# Fitting a nanobody to a helix and strand of YffB

The chemical problem at this site is to cover a nonpolar patch ringed by charges. On the target, YffB from Pseudomonadota, alanines and leucines lie among acidic side chains, next to a strand with backbone available for hydrogen bonding. A binder has to bury the first without leaving polar groups stranded.

The target sequence is: MIKLVGLKNCDTCRKAKKWLEAEGFTYAFHDVRGDGLSAEDVSGWAAKLGWEALLNHRGTTWRGLSEEQKADVDEAKAIALIVESPALMKRPVFVSGNEVILGFKQDQMDALHALK

The starting nanobody, 117 residues long, is: QVQLQESGGGLVEAGGSLRLSCLGSGLLSSFPFMGWFRQAPGKEREFVASIFSADGRTNYADSVKGRFTISRDNAKNTVYLQMSSLKPEDTAVYYCAGFEGTGSAVWGQGTQVTVSS

Folding the sequences together gives this model.
């Protein structure tokens, strides 16, 4: 069972869902905007991936933050920002057992097959 | 950063055996999991076998189960693929991969395995 974490209206997340189905993976979709994100989950993913890799600086959500919110970001602050505004987390994220995979390029597809 | 180099490929008759080796320039145990993949001419690269650093768990593609064994020797910093009962369909370039927590991979350059009938 793979947990696919992302946004319902994200093109890459839709491609990931179709690929998982075509390759015969069992998965559940977690829509971060509808279902939210727990601090426990985000903290665990940040510990495995690095908080810098997880934080999305490329979007209107980041650009809309105050200068104080953007200043001196460390792991704890990144987690808090992502929990408050889930669009600040890069997507898709795949969770399989203890492994957390970020992104949907060929390397991640190969990693998912190796985890199956 | 770790670099990977495969060796042990060659020409072998159907029914024969080969052992592939994957040597790292740095600790292979630093990858949460590693795998062997293969690519035949005109086909997509496909998963063959994987091994996990934490517990030594292994996975295999259905096409190789019972014939191939992935293993690790930490003292030699090497991951192996023991291939037995080889078939012409196993002919491919075999690649070793180390997977990082972000899902990014480090790939070797590949070693050719050719199985003649």
């Amino acid at each position: 069972m793979i947990k696919l974490v992302g946004l319902k209206n994200c093109d890459t997340c839709r491609k990931a869902k179709k690929w998982l189905e075509a390759e015969g993976f069992t998965y559940a979709f977690h829509d971060v905007r509808g279902d939210g994100l727990s601090a426990e989950d985000v903290s665990g993913w940040a510990a495995k991936l690095g908080w810098e890799a997880l934080l999305n600086h490329r979007g209107t959500t980041w650009r809309g933050l105050s200068e104080e919110q953007k200043a001196d970001v460390d792991e704890a602050k990144a987690i808090a920002l992502i929990v408050e505004s889930p669009a600040l987390m890069k997507r898709p994220v795949f969770v399989s057992g203890n492994e957390v995979i970020l992104g949907f390029k060929q390397d991640q597809m190969d990693a998912l097959h190796a985890l199956k | 950063q770790v670099q990977l180099q495969e060796s042990g490929g060659g020409l072998v008759e159907a029914g024969g055996s080969l052992r592939l080796s994957c040597l790292g320039s740095g600790l292979l145990s630093s990858f949460p999991f590693m795998g062997w993949f293969r690519q035949a001419p005109g086909k997509e690269r496909e998963f063959v076998a994987s091994i996990f650093s934490a517990d030594g768990r292994t996975n295999y593609a259905d096409s190789v189960k019972g014939r191939f064994t992935i293993s690790r020797d930490n003292a030699k910093n090497t991951v192996y693929l023991q291939m037995s009962s080889l078939k012409p369909e196993d002919t491919a370039v075999y690649y070793c991969a180390g997977f990082e927590g972000t899902g990014s991979a480090v790939w070797g350059q590949g070693t050719q395995v050719t199985v003649s009938s």

Numbering runs sequentially along each chain and follows no antibody scheme. Every structure and binding outcome here comes from a prediction model, and none has been measured.

The site comprises the target's helix from D107 to L115, its strand from E99 to L102, and K48 and L49 on another helix. The nanobody lays framework and CDR side chains along the first helix, while CDR3 reaches the strand. Each variant is built on the current lead, the best design so far, and compared with it.

## S50I

Binder S50, in CDR2, rests on target A114 and hydrogen-bonds to its backbone. Consider S50I, which is predicted to worsen binding sharply.

Isoleucine still touches A114 but cannot make the hydrogen bond. Binder F33 also loses target A114, and binder F47 loses H113. In this setting, the branched side chain may disturb how its neighbours seat on the helix.

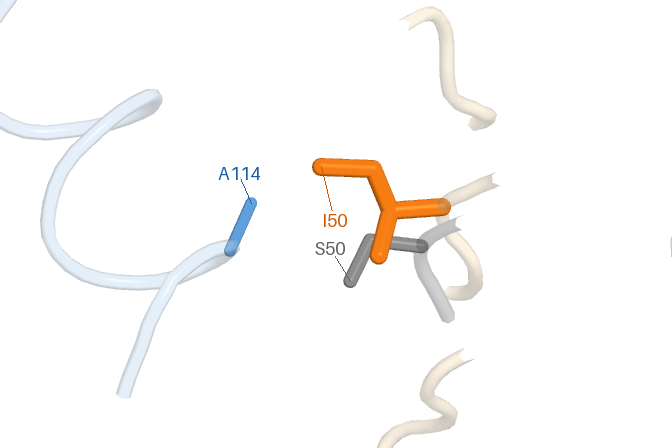
S50I beside target A114, with the old side chain gray, the new one orange and target residues blue. In every panel, a dashed line is a polar contact in that particular model; the description keeps to bonds found in a majority of the models.

## G101H

Binder G101, in CDR3, only grazes target L49 and V100. With G101H, predicted binding stays about the same.

The histidine hydrogen-bonds to target E99. There is evidently room for it, but an exposed bond may gain little over bonding to water. The starting design remains the lead.

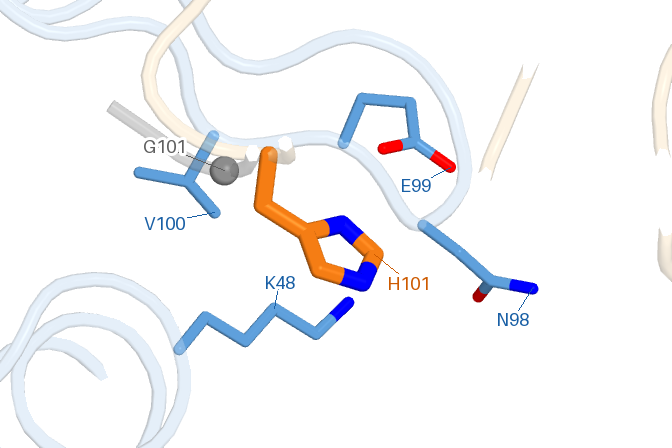
G101H with target K48, N98, E99 and V100.

## S104D

Binder S104, in CDR3, lies lightly against target D107 and Q108. For S104D, the predicted call is enhanced binding.

The aspartate hydrogen-bonds to Q108, although it also brings a negative charge close to D107. Presumably the bond outweighs a repulsion that solvent can screen. This variant becomes the lead.

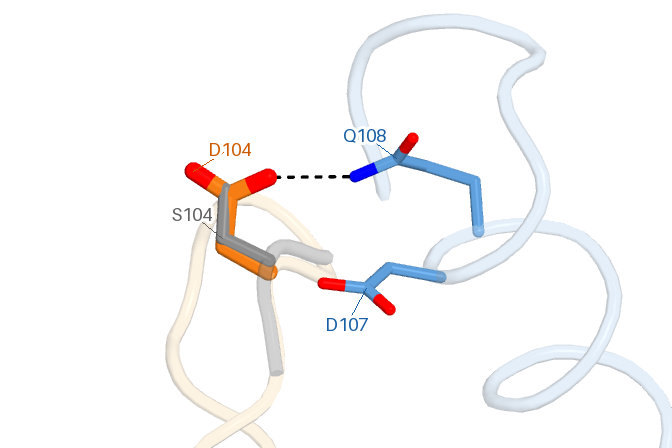
S104D with target D107 and Q108.

## F99Y

Binder F99, in CDR3, lies against target D110 and A111. The modelled grip of the F99Y variant loosens greatly.

The complex has no reliable pose, so new contacts cannot be read. One possibility is that the added hydroxyl is awkward to accommodate against the helix with the loop as it stands.

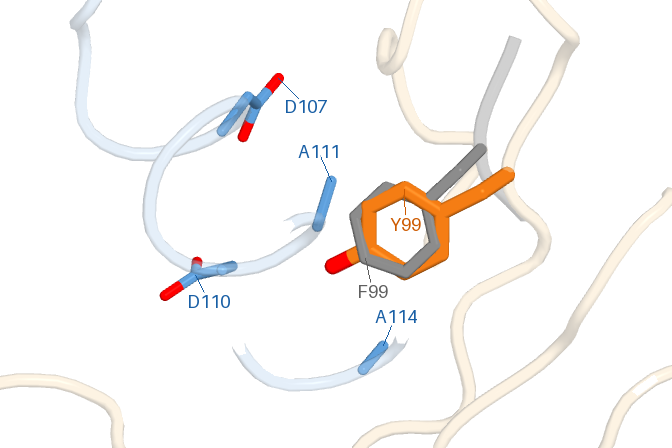
F99Y with target D107, D110, A111 and A114.

## G101M/T102I/G103D

Binder T102 touches target L49 and pairs backbone to backbone with target L102. The flanking glycines, G101 and G103, only brush the target, the latter around I101, D107, Q108 and A111. The G101M/T102I/G103D variant shows far poorer predicted binding.

No dependable pose emerges. Replacing both glycines could restrict the turn that reaches the strand, and the aspartate adds charge near an acidic surface, but the three effects cannot be separated.

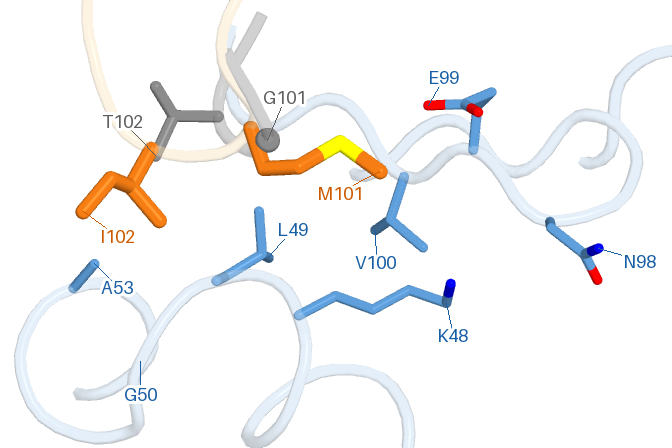
T102I and G101M with target K48, L49, E99 and V100.

## F99Y/G101R/T102G

This variant changes binder F99 on the helix, the lightly engaged G101, and T102 at the strand. Its computed binding strength is lower than the lead's.

Binder Y99 keeps target D110 and A111, R101 leans on target K48, and G102 makes backbone bonds to target V100 and L102. Binder G103 gains a bond to Q108, but the L49 contact goes, as does binder W107's packing on D110. Tyrosine can therefore fit at 99, perhaps because the altered loop gives way, though the combination is still a loss.

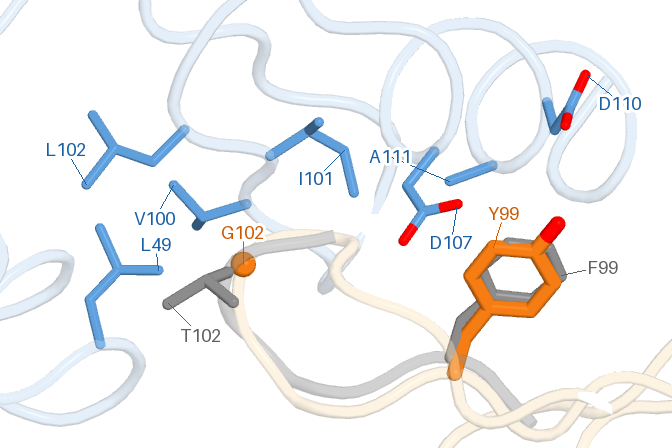
T102G and F99Y with target L49, V100, L102, D110 and A111.

## F52Y/G103S/A105T

Binder F52, in CDR2, covers target L115. In CDR3, G103 skims the surface between strand and helix, and A105 sits on target D107 and bonds to it through the backbone. Consider F52Y/G103S/A105T, which is expected to worsen binding severely.

The model cannot place this variant with confidence. Each substitution adds a hydroxyl and some bulk near the target, and any of them could be responsible.

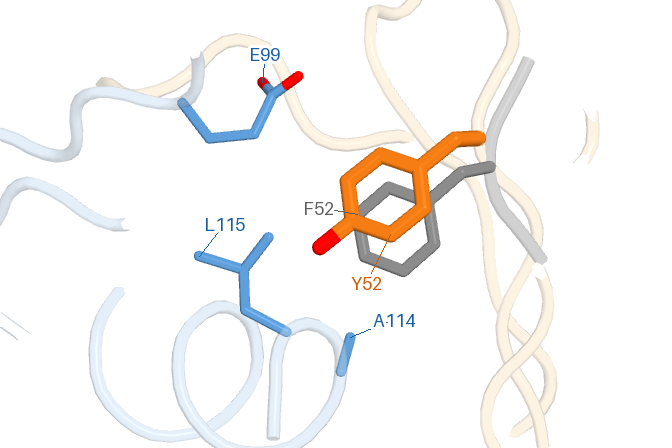
F52Y with target E99, A114 and L115.

## F33Y

Binder F33, in CDR1, touches target E99, A111, A114 and L115. The F33Y variant is predicted to bind less well.

Tyrosine keeps all the same partners, so the contacts alone do not explain the drop. A hydroxyl that gains no hydrogen bond on a largely nonpolar patch may be paying to shed its water.

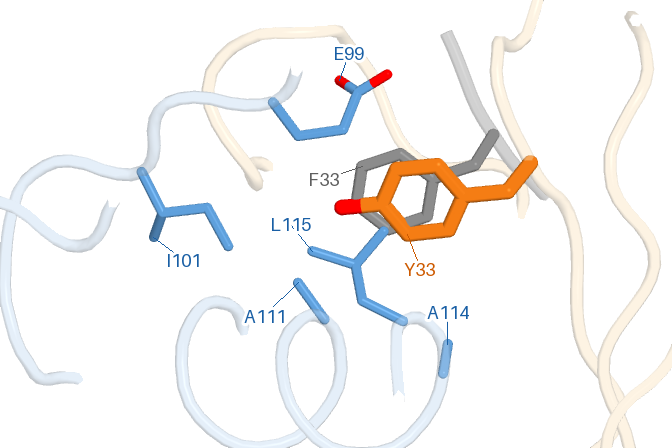
F33Y with target E99, I101, A111, A114 and L115.

## F33I/G101V/G103N

Here the F33 ring, which spans the target's strand and helix, changes along with the binder's two lightly touching glycines. For F33I/G101V/G103N, the predicted call is greatly reduced binding.

There is no trustworthy pose. Lost aromatic surface and a stiffer CDR3 are both plausible causes, and this variant cannot distinguish them.

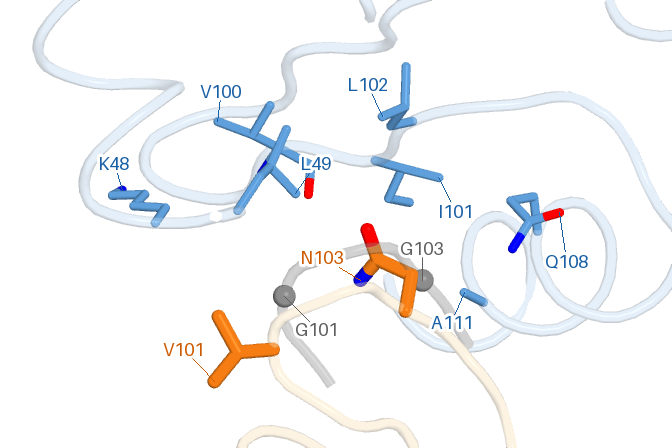
G103N and G101V with target L49, V100, I101, L102 and Q108.

## P32Y

Binder P32, in CDR1, makes only glancing contact with target E99. With P32Y, the modelled grip loosens markedly.

The tyrosine lies on E99 and bonds to the backbone of target N98, and binder R57 gains a salt bridge to E99, while binder F33 loses its contact there. These gains do not account for the result. Perhaps the large ring shifts the neighbouring loops into a poorer fit.

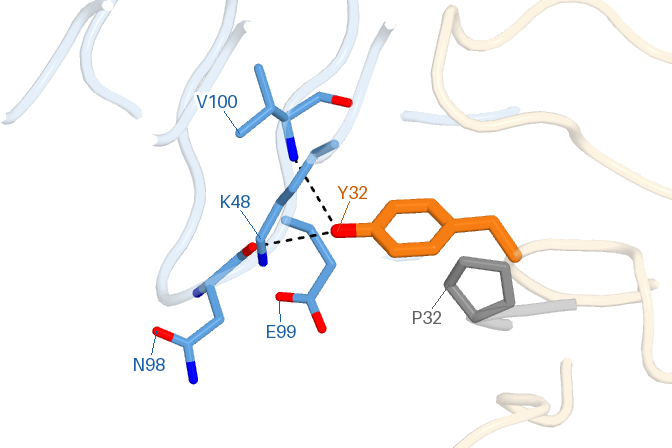
P32Y with target K48, N98, E99 and V100.

## F99L

F99L replaces the binder's ring over target D110 and A111 with a smaller aliphatic group. This variant shows much poorer predicted binding.

Its pose is uncertain. Since leucine is still nonpolar, the result suggests that the position needs the reach or flat face of a ring.

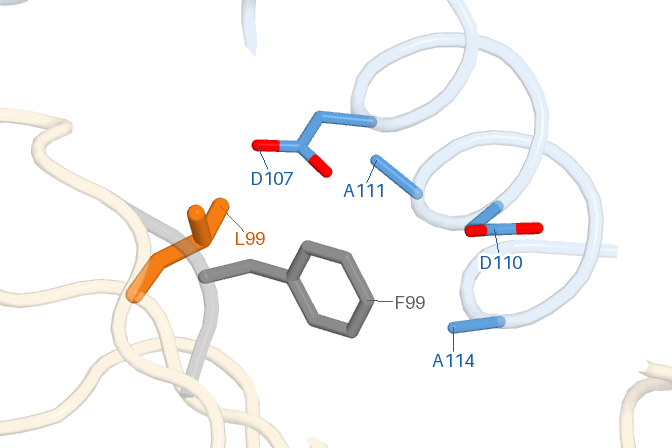
F99L laid onto the earlier design's pose, with target D107, D110, A111 and A114.

## A105L

Binder A105 nestles against target D107, with a backbone bond to it. Predicted binding strength for A105L is lower than for the lead.

Leucine keeps both interactions and extends to target D110 and A111. However, binder F99 trades D110 for target I101, and binder T102 loses its backbone pairing with target L102, although G103 gains a bond to Q108. The extra bulk seems to push CDR3 out of position.

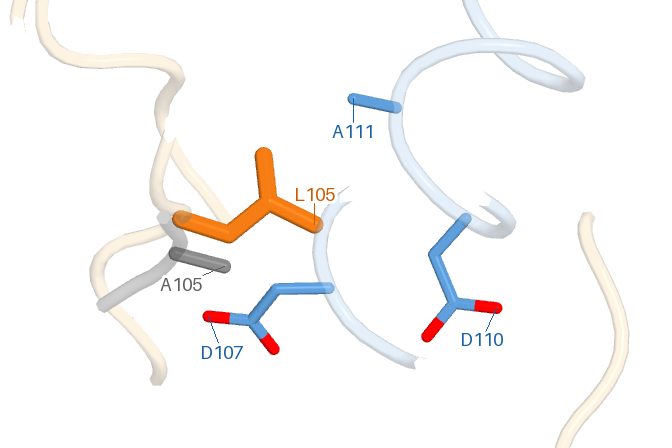
A105L with target D107, D110 and A111.

## A105R

A105R puts a long cation in place of the same binder alanine on target D107. Consider this substitution, which is predicted to worsen binding drastically.

No convincing pose is found. The nearby target acids D107 and D110 might seem to invite arginine, but together with the leucine result this suggests that space matters more than charge here.

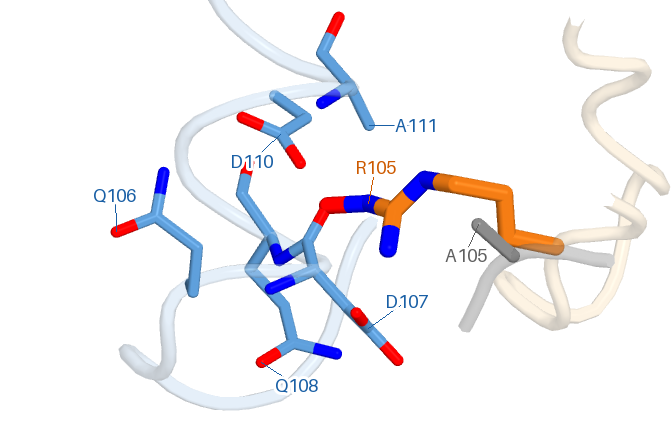
A105R with target Q106, D107, Q108, D110 and A111.

## F33Q/F99P/G101S

Binder F33 and F99 both lie on the target helix and share A111, while G101 hardly engages. The F33Q/F99P/G101S variant is expected to bind far worse.

The model gives no settled pose. Removing both rings probably strips much of the nonpolar contact, and proline also constrains the backbone, though no single substitution can be blamed.

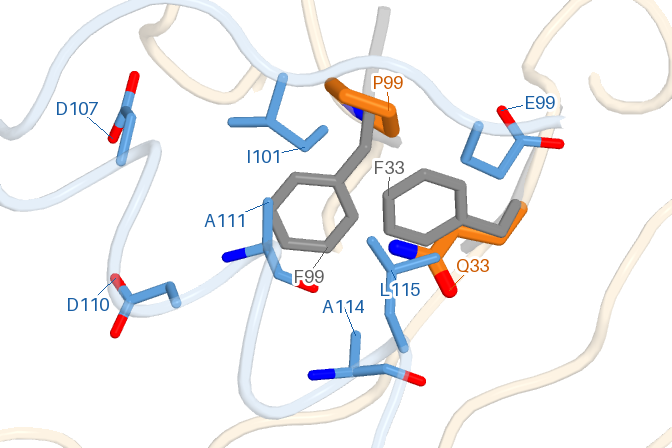
F33Q and F99P laid onto the earlier design's pose, with target E99, D110, A111, A114 and L115.

## S50I/G101H/T102S

Binder S50 bonds to the backbone of target A114, G101 brushes L49 and the strand, and T102 touches L49 while pairing with target L102. For S50I/G101H/T102S, the predicted call is enhanced binding.

Binder I50 rests on A114, H101 lies against target K48, and S102 keeps the strand pairing while adding a backbone bond to Q108. Binder F33 and N59 lose their contacts with A114.

On their own, before D104 was present, S50I was strongly unfavorable and G101H neutral. The smaller serine may let the loop settle differently, but it is not tested alone, so the gain belongs to the combination in this background. All three substitutions pass into the new lead.

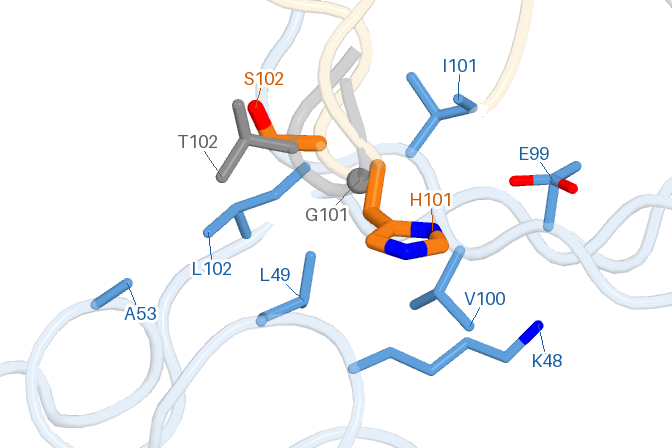
T102S and G101H with target K48, L49, E99, V100 and L102.

## H101R

Binder H101 now lies against target K48. The modelled grip of the H101R variant loosens greatly.

The pose becomes unreliable. A full positive charge beside lysine could be costly, yet arginine did sit against K48 in the weaker F99Y/G101R/T102G variant, so any penalty probably depends on the surrounding loop.

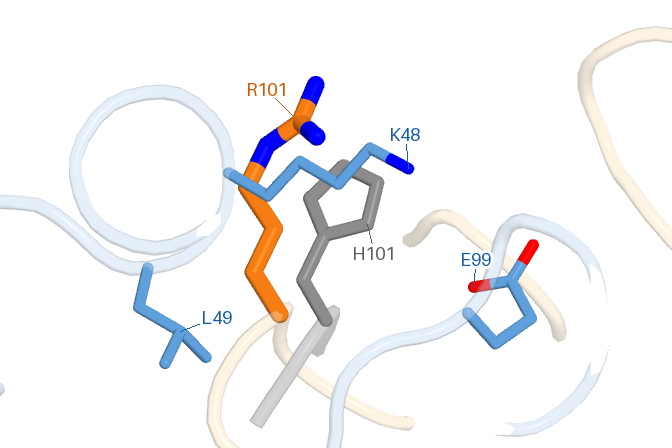
H101R with target K48, L49 and E99.

## F52L

F52L shortens the binder side chain that covers target L115. The variant shows far poorer predicted binding.

Leucine scarcely reaches L115, and binder F47 loses target H113. The ring probably both buries L115 and helps keep this end of the helix seated.

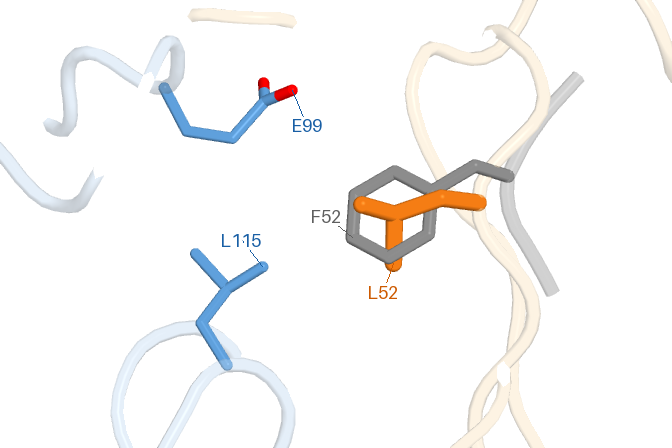
F52L with target E99 and L115.

## P32N

In the current lead, binder P32 has no consistent contact with the target. Computed binding strength for P32N is higher than for the lead.

Asparagine hydrogen-bonds to target E99, and binder N59 recovers its bond to the backbone of A114, while binder F33 lets go of E99. A compact amide seems to serve the carboxylate without the bulk of tyrosine, although that was tried in an earlier background. P32N is carried forward.

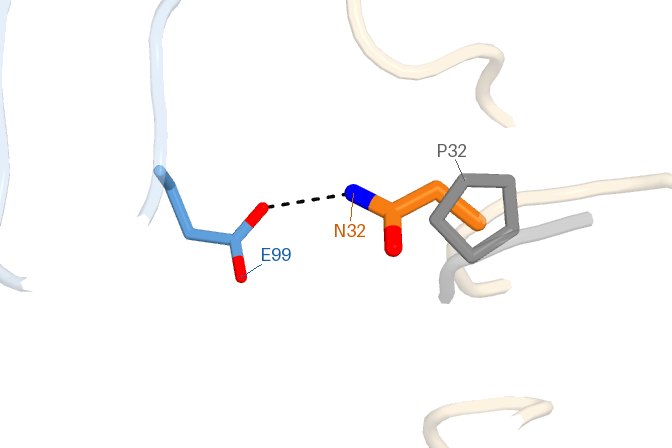
P32N beside target E99.

## G103Y

Binder G103 passes lightly over target I101, D107, Q108 and A111. Consider G103Y, which is predicted to worsen binding sharply.

The tyrosine touches target E99, I101, A111 and L115, hydrogen-bonds to E99, and adds a backbone bond to Q108. In exchange, binder N32 and F52 lose E99, and binder S102 loses its pairing with target L102. Binder E44 also comes near the like charge of target E23. The ring appears to wedge in at the expense of better interactions.

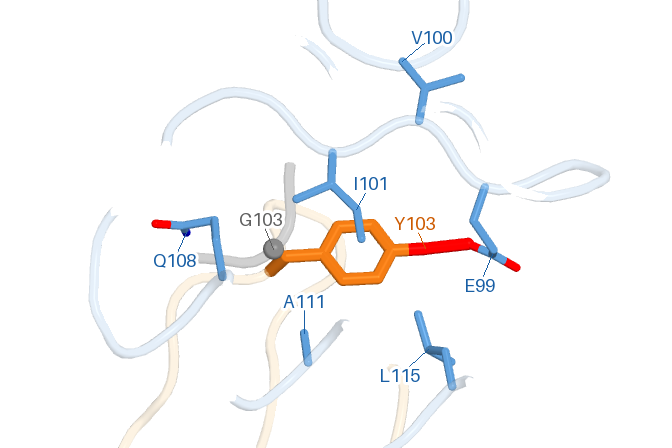
G103Y with target E99, V100, I101, Q108, A111 and L115.

## The resulting design: P32N/S50I/G101H/T102S/S104D

The best design carries these five substitutions. It is predicted to bind far better than the starting nanobody, and its interface is modelled with confidence.

Its sequence is: QVQLQESGGGLVEAGGSLRLSCLGSGLLSSFNFMGWFRQAPGKEREFVAIIFSADGRTNYADSVKGRFTISRDNAKNTVYLQMSSLKPEDTAVYYCAGFEHSGDAVWGQGTQVTVSS

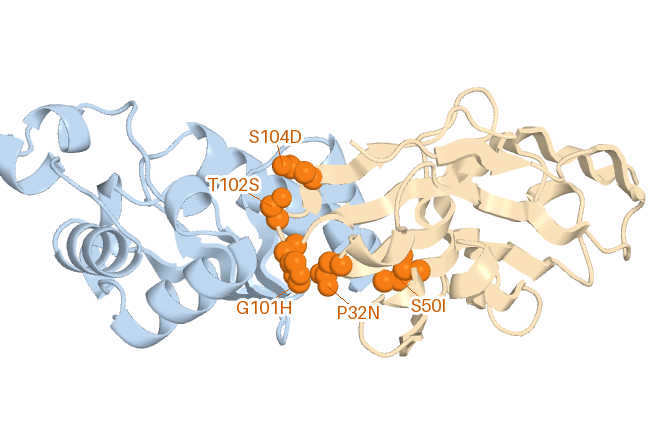
The final complex, with the target pale blue, the binder pale orange and the side chains that differ from the start as orange spheres.

## What this target wants from a binder

The predictions favor phenylalanine at binder positions 33, 52 and 99, covering target A111 and L115 and the flank of D110. Leucine is a poor replacement at 52 and 99, and no variant with tyrosine at any of the three improves on its lead. The framework supplies further contacts, though it is never varied: binder F37 and W107 lie on D110, R45 forms a salt bridge to it, W107 bonds to target D107, and F47 covers H113 and A114.

Around this core, the predictions favor compact polar side chains, with binder N32 bonding to target E99 and binder D104 to Q108. Binder N59 bonds to the target backbone at A114 and K116. Isoleucine at 50 is favored only in company with H101 and S102, in a design that already has D104.

In CDR3, the favored arrangement keeps binder residue 102 paired with the backbone of target L102, with glycine at 103 and alanine at 105. The changes to avoid are bulk at 32, 103 or 105 and arginine at 101. Added contacts tend not to help predicted binding when they displace the strand pairing or the rings on the helix.